Target, a CAP domain-containing protein from Flavobacteriaceae: MRRSLHAILWAICLFVAVSCTKEATDDSVIPVALNAVEVEQELLQIVNEHRISLGSEPLQFNALAYDYANLHNDYMIAKGTISHDNFSSRASKIAAETDAKEIAENVAMDYPDAFEAFQGWLESPNHKGTMEADYTNTAISVKKSTDGTLFYTQIFFK

Starting binder, a nanobody (VHH) of 118 residues: QVQLVESGGGLVQAGGSLRLSCAASRSIKNPIENGWYRQAPGKQRELVADIFDDGTKNYADSVKGRFTIARDNAKNTAYLQMNSLKPEDTAVYYCNAFNSGGGFFMLWGQGTQVTVSS

Structure prediction before any mutation:
């Protein structure tokens, strides 16, 4: 079932590399999806405002989680759809490096801005539960694919 | 609060056996995956074995043929049977459980020490 996750990841990476042939400015540049940094910052603010409204502590940004969230968005963009593929690997690496005892993840695509993405997660009991659970650290990556679609990954841990 | 609790670690002579247990609270049942990892001093944490809800099992090359992973869904517990233990198996052993029902999250235990004396 998921025993070929590494093969899927490699195939997706190769596909992404092949898709950039006309607009390369230099032979060493492979186009990568750009971060929508303003959307990332707005979404974290919205999530934390929601948590505070419930009496919970706000989540603190974590750069390691941000690196993994960015890699996963690259994977989902290459795949063309959202997925939790490779979550066991991402979570295990975060745990090994931070000694985190609980790691969770929310993903989304095709919302035009931070508020709509947050509302989408809030309307889903599983995603809502993750945003509201007792975590301490988070990172949000939002990347735009070549067709303008925004992909969202938020990682949580404590 | 969901917790994982490891037990069964300790001191054992080379060639001996230990059985580790990883008990999960009632708040996570029938996880998609249970895993055992280990970390020796100064080394990176490494996967030892995992078992999926469909019964698929994977082992690190260094333990194949000596270690067996199993799960008992009725007891909400995963096990690691470790036979023919070697000094290089000395490490802190951590269990984890991956849940996809009610959210995508992974839980880790606090770790149990296994020491294999020569």
């Amino acid at each position: 079932m998921r025993r070929s996750l590494h093969a899927i990841l490699w195939a997706i990476c190769l596909f992404v590399a092949v898709s950039c042939t006309k607009e390369a400015t230099d032979d060493s540049v492979i186009p990568v999806a750009l971060n929508a940094v303003e959307v990332e910052q707005e979404l974290l603010q919205i999530v934390n405002e929601h948590r505070i409204s419930l009496g919970s502590e706000p989540l603190q940004f974590n750069a390691l989680a941000y690196d993994y969230a960015n890699l996963h968005n690259d994977y989902m963009i290459a795949k063309g759809t959202i997925s939790h593929d490779n979550f066991s690997s991402r979570a295990s690496k975060i745990a090994a490096e931070t000694d985190a005892k609980e790691i969770a993840e929310n993903v989304a695509m095709d919302y035009p801005d931070a508020f709509e993405a947050f509302q989408g997660w809030l309307e889903s009991p599983n995603h809502k539960g993750t945003m509201e659970a007792d975590y301490t650290n988070t990172a949000i990556s939002v990347k735009k694919s070549t067709d303008g679609t925004l992909f969202y990954t938020q990682i949580f841990f404590k | 609060q969901v917790q994982l609790v490891e037990s069964g670690g300790g001191l054992v002579q080379a060639g001996g056996s230990l059985r580790l247990s990883c008990a999960a609270s009632r708040s996570i049942k029938n996880p998609i995956e249970n895993g055992w990892y280990r970390q020796a001093p100064g080394k990176q944490r490494e996967l030892v074995a995992d078992i999926f809800d469909d019964g698929t099992k994977n082992y690190a090359d260094s333990v194949k043929g000596r270690f067996t992973i199993a799960r008992d869904n009725a007891k909400n517990t995963a096990y690691l049977q470790m036979n023919s233990l070697k000094p290089e198996d000395t490490a802190v052993y951590y269990c984890n459980a991956f849940n996809s029902g009610g959210g995508f999250f992974m839980l880790w235990g606090q770790g149990t020490q296994v020491t294999v004396s020569s």

Residues are numbered sequentially along each chain, without an antibody numbering scheme. Every structure described here, and every gain, loss or lack of change in binding, comes from computation and has not been measured.

The site centres on a target strand, Lys101 to Glu105, and a neighbouring helical face that runs from Phe87 to Ala96. The binder's CDR3 lies along the strand, with backbone hydrogen bonds from its Phe104, Met106 and Trp108 to target Glu105, Ile103 and Lys101, respectively. Binder Phe98 and Met106 rest against target Phe87, and binder Phe104 against target His84. Outside CDR3, binder Glu33 and Tyr37 hydrogen-bond to target Ser88 and Ser92, and binder Arg45 forms a salt bridge with target Asp99. Each mutant is made from the running best, initially this starting design, and compared with it.

For the first mutant, F105I, predicted binding moves sharply downward. Binder Phe105, in CDR3, lies against target Ala104, but with isoleucine there the binder cannot be placed with confidence. The replacement trades a flat ring for a smaller, β-branched side chain, although without a reliable structure the cause of the loss stays open. The starting design is kept.

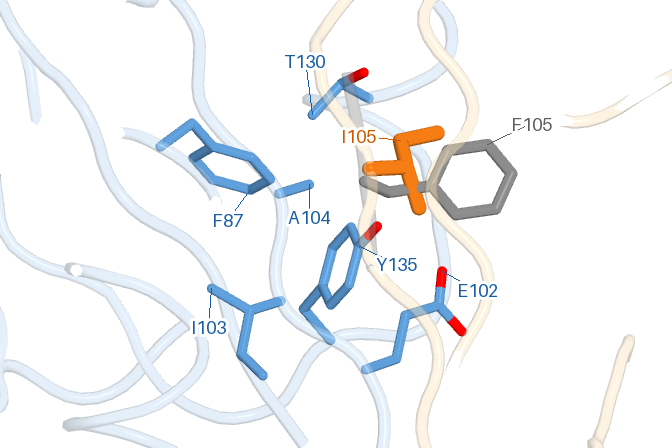
F105I near target Phe87, Glu102 and Ala104, with the old side chain in gray, the new one in orange and target residues in blue. The close-ups each come from a single predicted structure, whose polar contacts are dashed; the text counts only contacts that most of the models share.

Applied to the starting binder, I32Y+N96L+M106K is predicted to be highly detrimental, and again no dependable pose emerges. Binder Ile32, in CDR1, has no lasting contact, and Asn96, in CDR3, only grazes target Ser92. Met106, however, fits against target Phe87, Ser88 and Ala91. Putting a charged lysine on that largely nonpolar patch is a plausible cause, though it is not tested alone. The mutant is discarded.

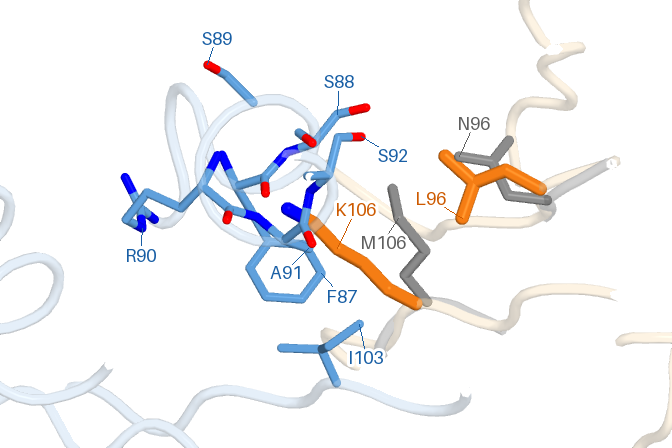
M106K and N96L near target Phe87, Ala91 and Ser92, with the mutant laid onto the earlier design's pose.

The mutant G102D+G103D+F104Y registers as a possible affinity gain. The two CDR3 glycines hardly reach target Asn126, whereas both aspartates lie against it. Binder Tyr104 keeps the backbone bond to target Glu105 and the contact with His84, and adds Phe87. Elsewhere, binder Phe98 gains contact with target Ser88 as binder Glu33 loses its hydrogen bond to it. Replacing glycines may both fill space and restrain the loop, but the credit cannot be divided. This mutant becomes the running best.

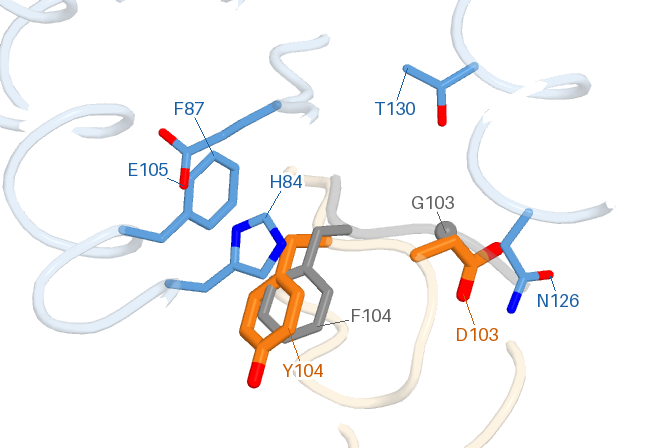
F104Y and G103D beside target His84, Phe87, Glu105 and Asn126.

On this prediction, E33P+D102P+Y104F would make binding much weaker. Binder Glu33 has no steady partner at this stage, Asp102 lies against target Asn126, and Tyr104 against target His84 and Phe87; the mutant has no trustworthy pose to compare. Proline restricts the backbone and removes an amide hydrogen, which could disturb either loop, but the responsible replacement cannot be identified. None is retained.

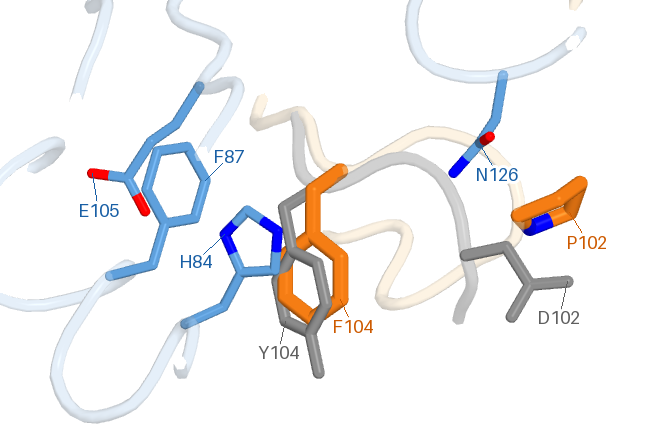
Y104F and D102P with target His84, Phe87, Glu105 and Asn126.

With N99D, predicted binding goes down. Neither asparagine nor aspartate at this CDR3 position holds a contact with the target, yet binder Met106 loses touch with target Phe87. The effect appears indirect, perhaps because another negative charge near binder Asp102 and Asp103 shifts the loop. Asn99 stays.

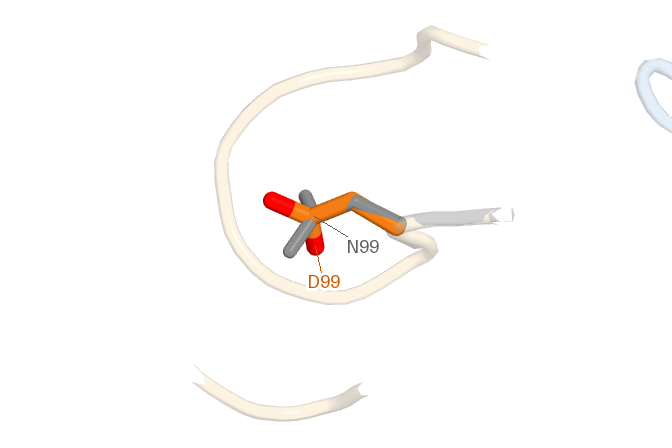
N99D in the binder, with no target residue close enough to be drawn.

In the same running best, D103T is expected to be detrimental to binding. Like the aspartate, binder Thr103 lies against target Asn126, and it adds hydrogen bonds to target Asn106, Thr130 and the backbone of Glu105. Meanwhile binder Phe98 loses contact with target Ser88. The contacts do not readily explain the decline, and they show that added hydrogen bonds need not improve a design. Asp103 is kept.

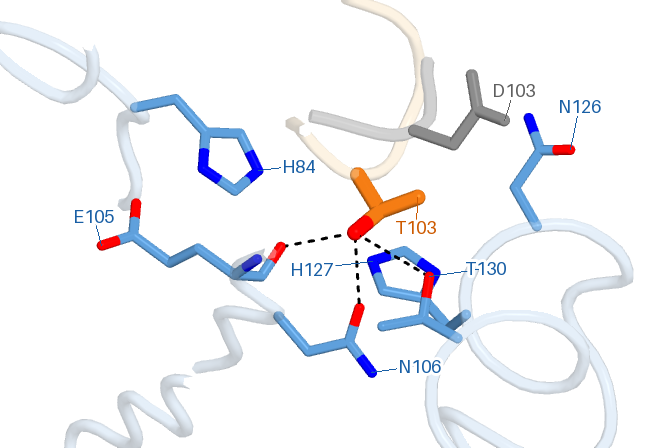
D103T among target Glu105, Asn106, Asn126 and Thr130.

Tried again on the current running best, F105I signals a possible gain in affinity. Binder Phe105 touches only target Ala104, while Ile105 touches both Ala104 and Glu102. β-Branched residues favor extended backbones, which may suit a segment paired with a target strand. The same replacement fared far worse in the starting design, so its value evidently depends on the neighbouring residues at binder positions 102 to 104. Ile105 is carried forward.

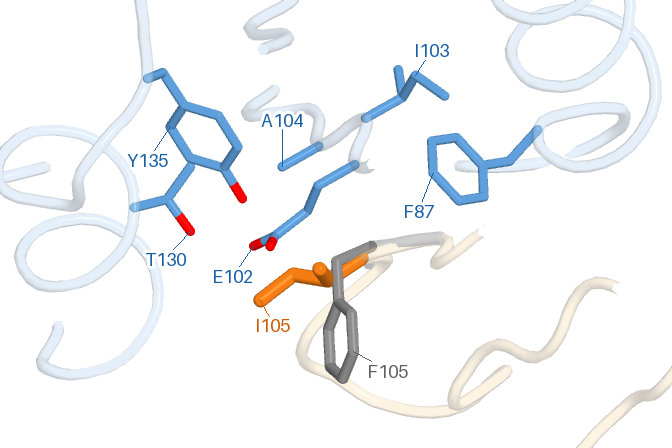
F105I beside target Glu102, Ile103 and Ala104.

According to the model, F98L+D103S would make binding stronger. In CDR3, Leu98 keeps the contact with target Phe87 and gives up Ser88, to which binder Glu33 hydrogen-bonds once more. Binder Ser103 exchanges the aspartate's hydrogen bond to target Asn126 for bonds to Asn106, Thr130 and the backbone of Glu105, while still touching Asn126. The backbone of binder Asp102 now bonds to target His84 and His127, and binder Ile105 leaves target Ala104.

Threonine made the same bonds from position 103 without benefit. Serine, lacking the methyl group, may let the loop settle more closely, but Leu98 or the earlier Ile105 could also account for the difference. Both replacements join the running best.

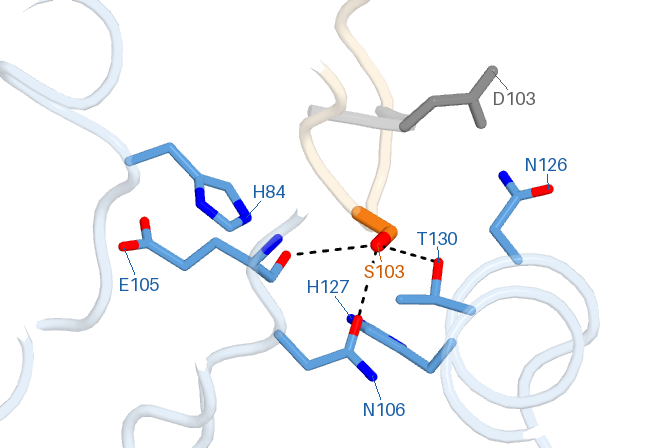
D103S with target Glu105, Asn106, Asn126, His127 and Thr130.

For G101A+D102E+S103R, the predicted direction is steeply downward. Binder Gly101 brushes target His84, and Ala101 makes no lasting contact. Binder Glu102 loses the backbone bonds to target His84 and His127 and only skims Asn126. Binder Arg103 reaches target Asn126 and hydrogen-bonds to Thr130, but forfeits Asn106 and the Glu105 backbone. All three side chains grow, and together they probably push the loop out of its close fit. The mutant is set aside.

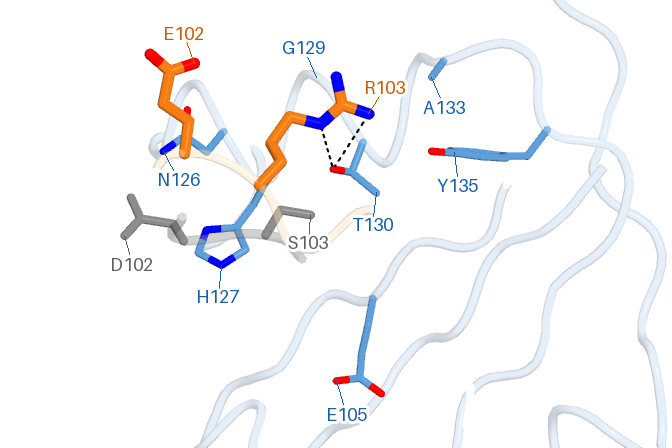
S103R and D102E near target Glu105, Asn126, His127 and Thr130.

Introduced together, N96Q+D102T are predicted to harm binding greatly. Binder Thr102 preserves the backbone bonds to target His84 and His127 but no longer packs against His127. Binder Gln96 loses the asparagine's slight contact with target Ser92, and binder Tyr37 loses its hydrogen bond to that serine. Two separate parts of the interface are thus disturbed, and either could matter. The running best stands.

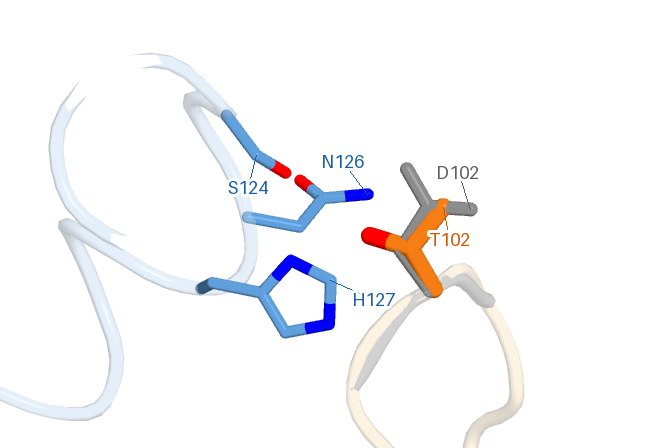
D102T beside target Ser124, Asn126 and His127.

The mutant K29P+S100A comes out as a possible affinity gain. Neither binder position, 29 in CDR1 or 100 in CDR3, has a steady target contact before or after, so the contacts offer no explanation. Proline and alanine might favor the bound shapes of their loops, but that is conjecture. Both are carried forward.

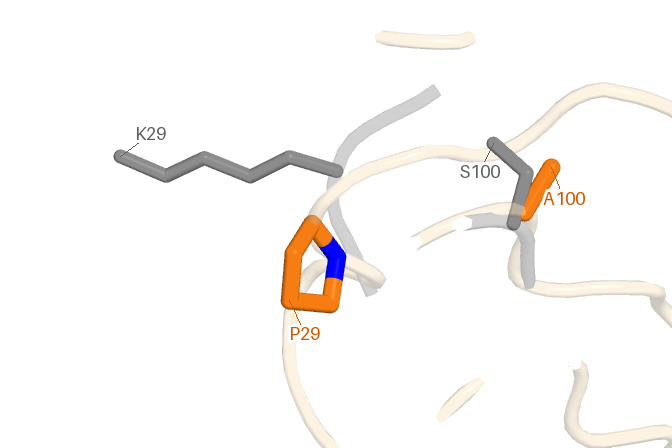
K29P and S100A, with the previous binder laid onto the mutant's pose and no target residue near enough to be drawn.

By this estimate, L98Y+S103Q+I105Y would weaken binding substantially. Binder Tyr98 adds target Ser88 to its Phe87 contact, and binder Tyr105 shifts from target Glu102 to Ala104. Binder Gln103 lies against target Asn126 but makes none of the serine's hydrogen bonds. The backbone bonds from binder Asp102 to the target histidines also disappear, as does the contact of binder Tyr104 with target Phe87. As in the Arg103 mutant, a long side chain at 103 accompanies the loss of this polar network, suggesting limited room. The mutant is dropped.

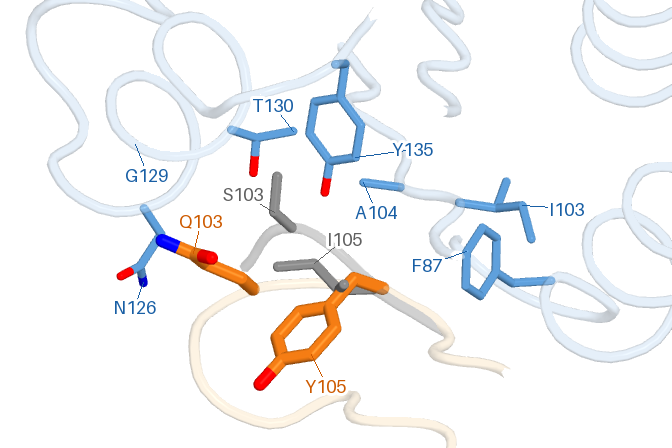
S103Q and I105Y near target Phe87, Ala104, Asn126 and Thr130.

Computed binding falls with Y104H+I105W. Binder His104 keeps the tyrosine's contacts with target His84 and Phe87 and its backbone bond to Glu105. Binder Trp105 trades target Glu102 for Ala104, where phenylalanine and tyrosine also sat. A large ring at 105 may fit the remodelled loop less well, or the smaller, more polar histidine may pack less effectively. Neither replacement is adopted.

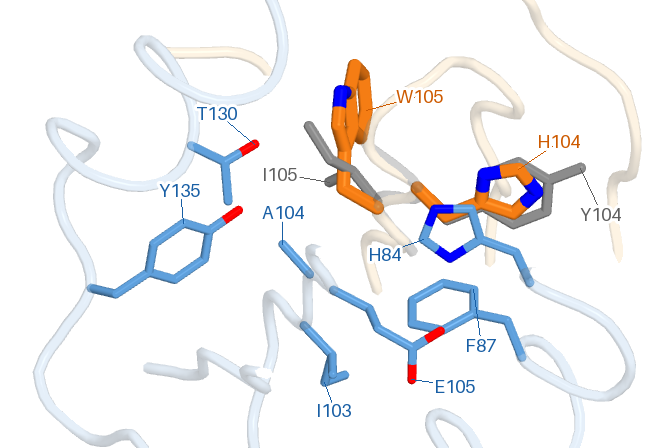
Y104H and I105W with target His84, Phe87, Ala104 and Glu105.

Applied alone, Y104W is predicted to be roughly neutral for binding. Tryptophan, like tyrosine, lies against target His84 and Phe87 and keeps the backbone bond to Glu105. The position apparently accepts a larger ring and does not need the tyrosine hydroxyl in particular. With no clear gain, Tyr104 remains.

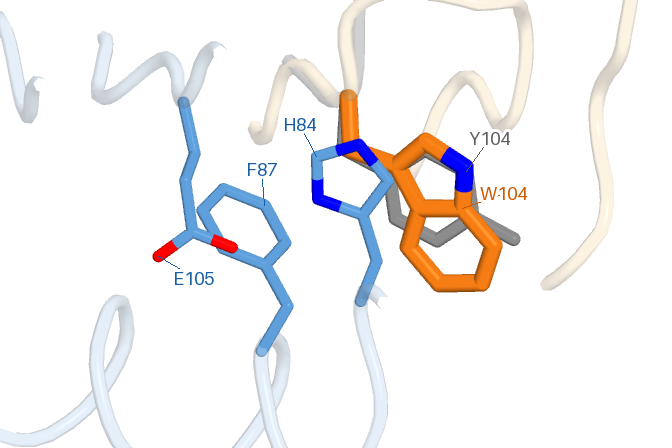
Y104W beside target His84, Phe87 and Glu105.

The replacement D102P probably leaves modelled affinity about unchanged. Binder Pro102 retains the backbone bonds to target His84 and His127 and the packing against His127. It also touches target Asn126, and binder Ser103 now packs against target Thr130. Because proline has no amide hydrogen, the bonds presumably use the carbonyl oxygen, and the aspartate's charge seems dispensable. Asp102 nevertheless stays in the running best.

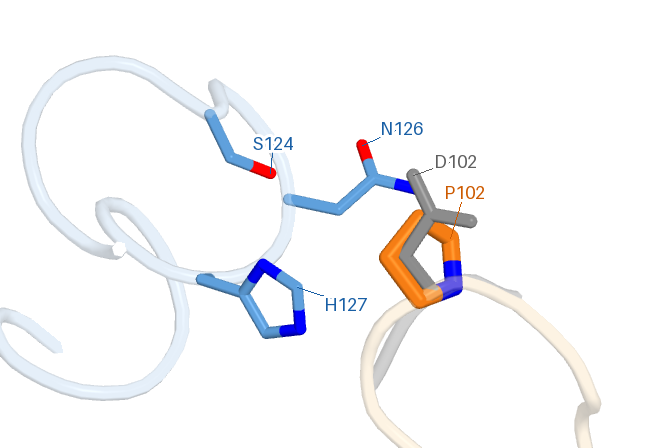
D102P beside target Ser124, Asn126 and His127.

On this prediction, Y104L+M106T would make binding far weaker, and the complex can no longer be modelled reliably. Binder Tyr104 and Met106 both contact target Phe87, and both pair with the target strand. Leucine removes the ring, while threonine is shorter and more polar than methionine. Lost packing around Phe87 is a reasonable inference, though the two effects are not separated. The mutant is not kept.

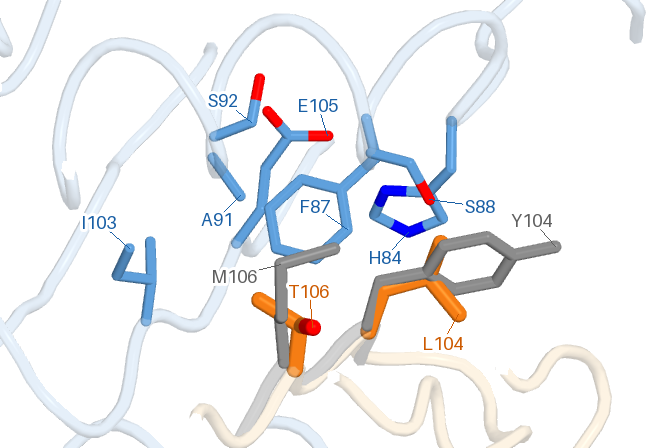
M106T and Y104L near target His84, Phe87, Ala91 and Ile103.

The best design overall is K29P+F98L+S100A+G102D+G103S+F104Y+F105I, which has a confidently modelled interface and is predicted to bind far better than the start.

Its sequence is: QVQLVESGGGLVQAGGSLRLSCAASRSIPNPIENGWYRQAPGKQRELVADIFDDGTKNYADSVKGRFTIARDNAKNTAYLQMNSLKPEDTAVYYCNALNAGDSYIMLWGQGTQVTVSS

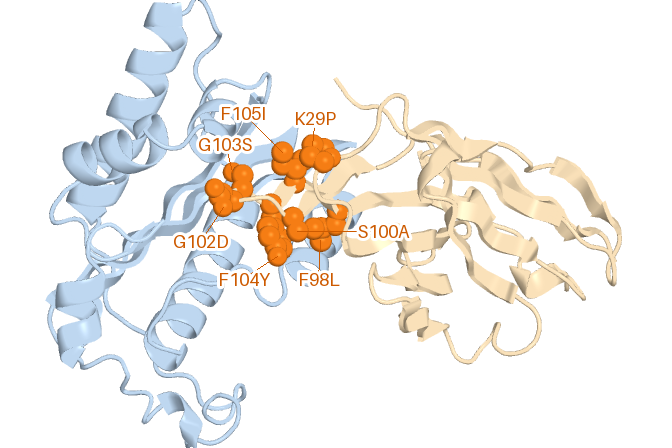
The whole final complex, with the target in pale blue, the binder in pale orange and side chains that differ from the start as orange spheres.

For this target, the predictions favor a CDR3 that pairs through binder positions 104, 106 and 108 with the backbone of target Glu105, Ile103 and Lys101. Around target Phe87 they favor nonpolar packing: leucine at binder position 98, methionine at 106, and tyrosine or tryptophan at 104, which also meets target His84. At binder position 103, serine offers a small hydroxyl to target Asn106, Thr130 and the Glu105 backbone. Beside it, aspartate or proline at 102 presents its backbone to target His84 and His127. Isoleucine is preferred at 105, but only in the remodelled loop. The best design also retains binder Glu33 and Tyr37 on target Ser88 and Ser92, binder Arg45 on target Asp99, and binder Trp108 against the helix.

The predictions disfavor aspartate at binder position 99, and threonine at 103 in the one setting tried. They also argue against long side chains at 103, lysine or threonine at 106, and a return to large rings at 105, although these last warnings rest largely on mutants carrying several replacements.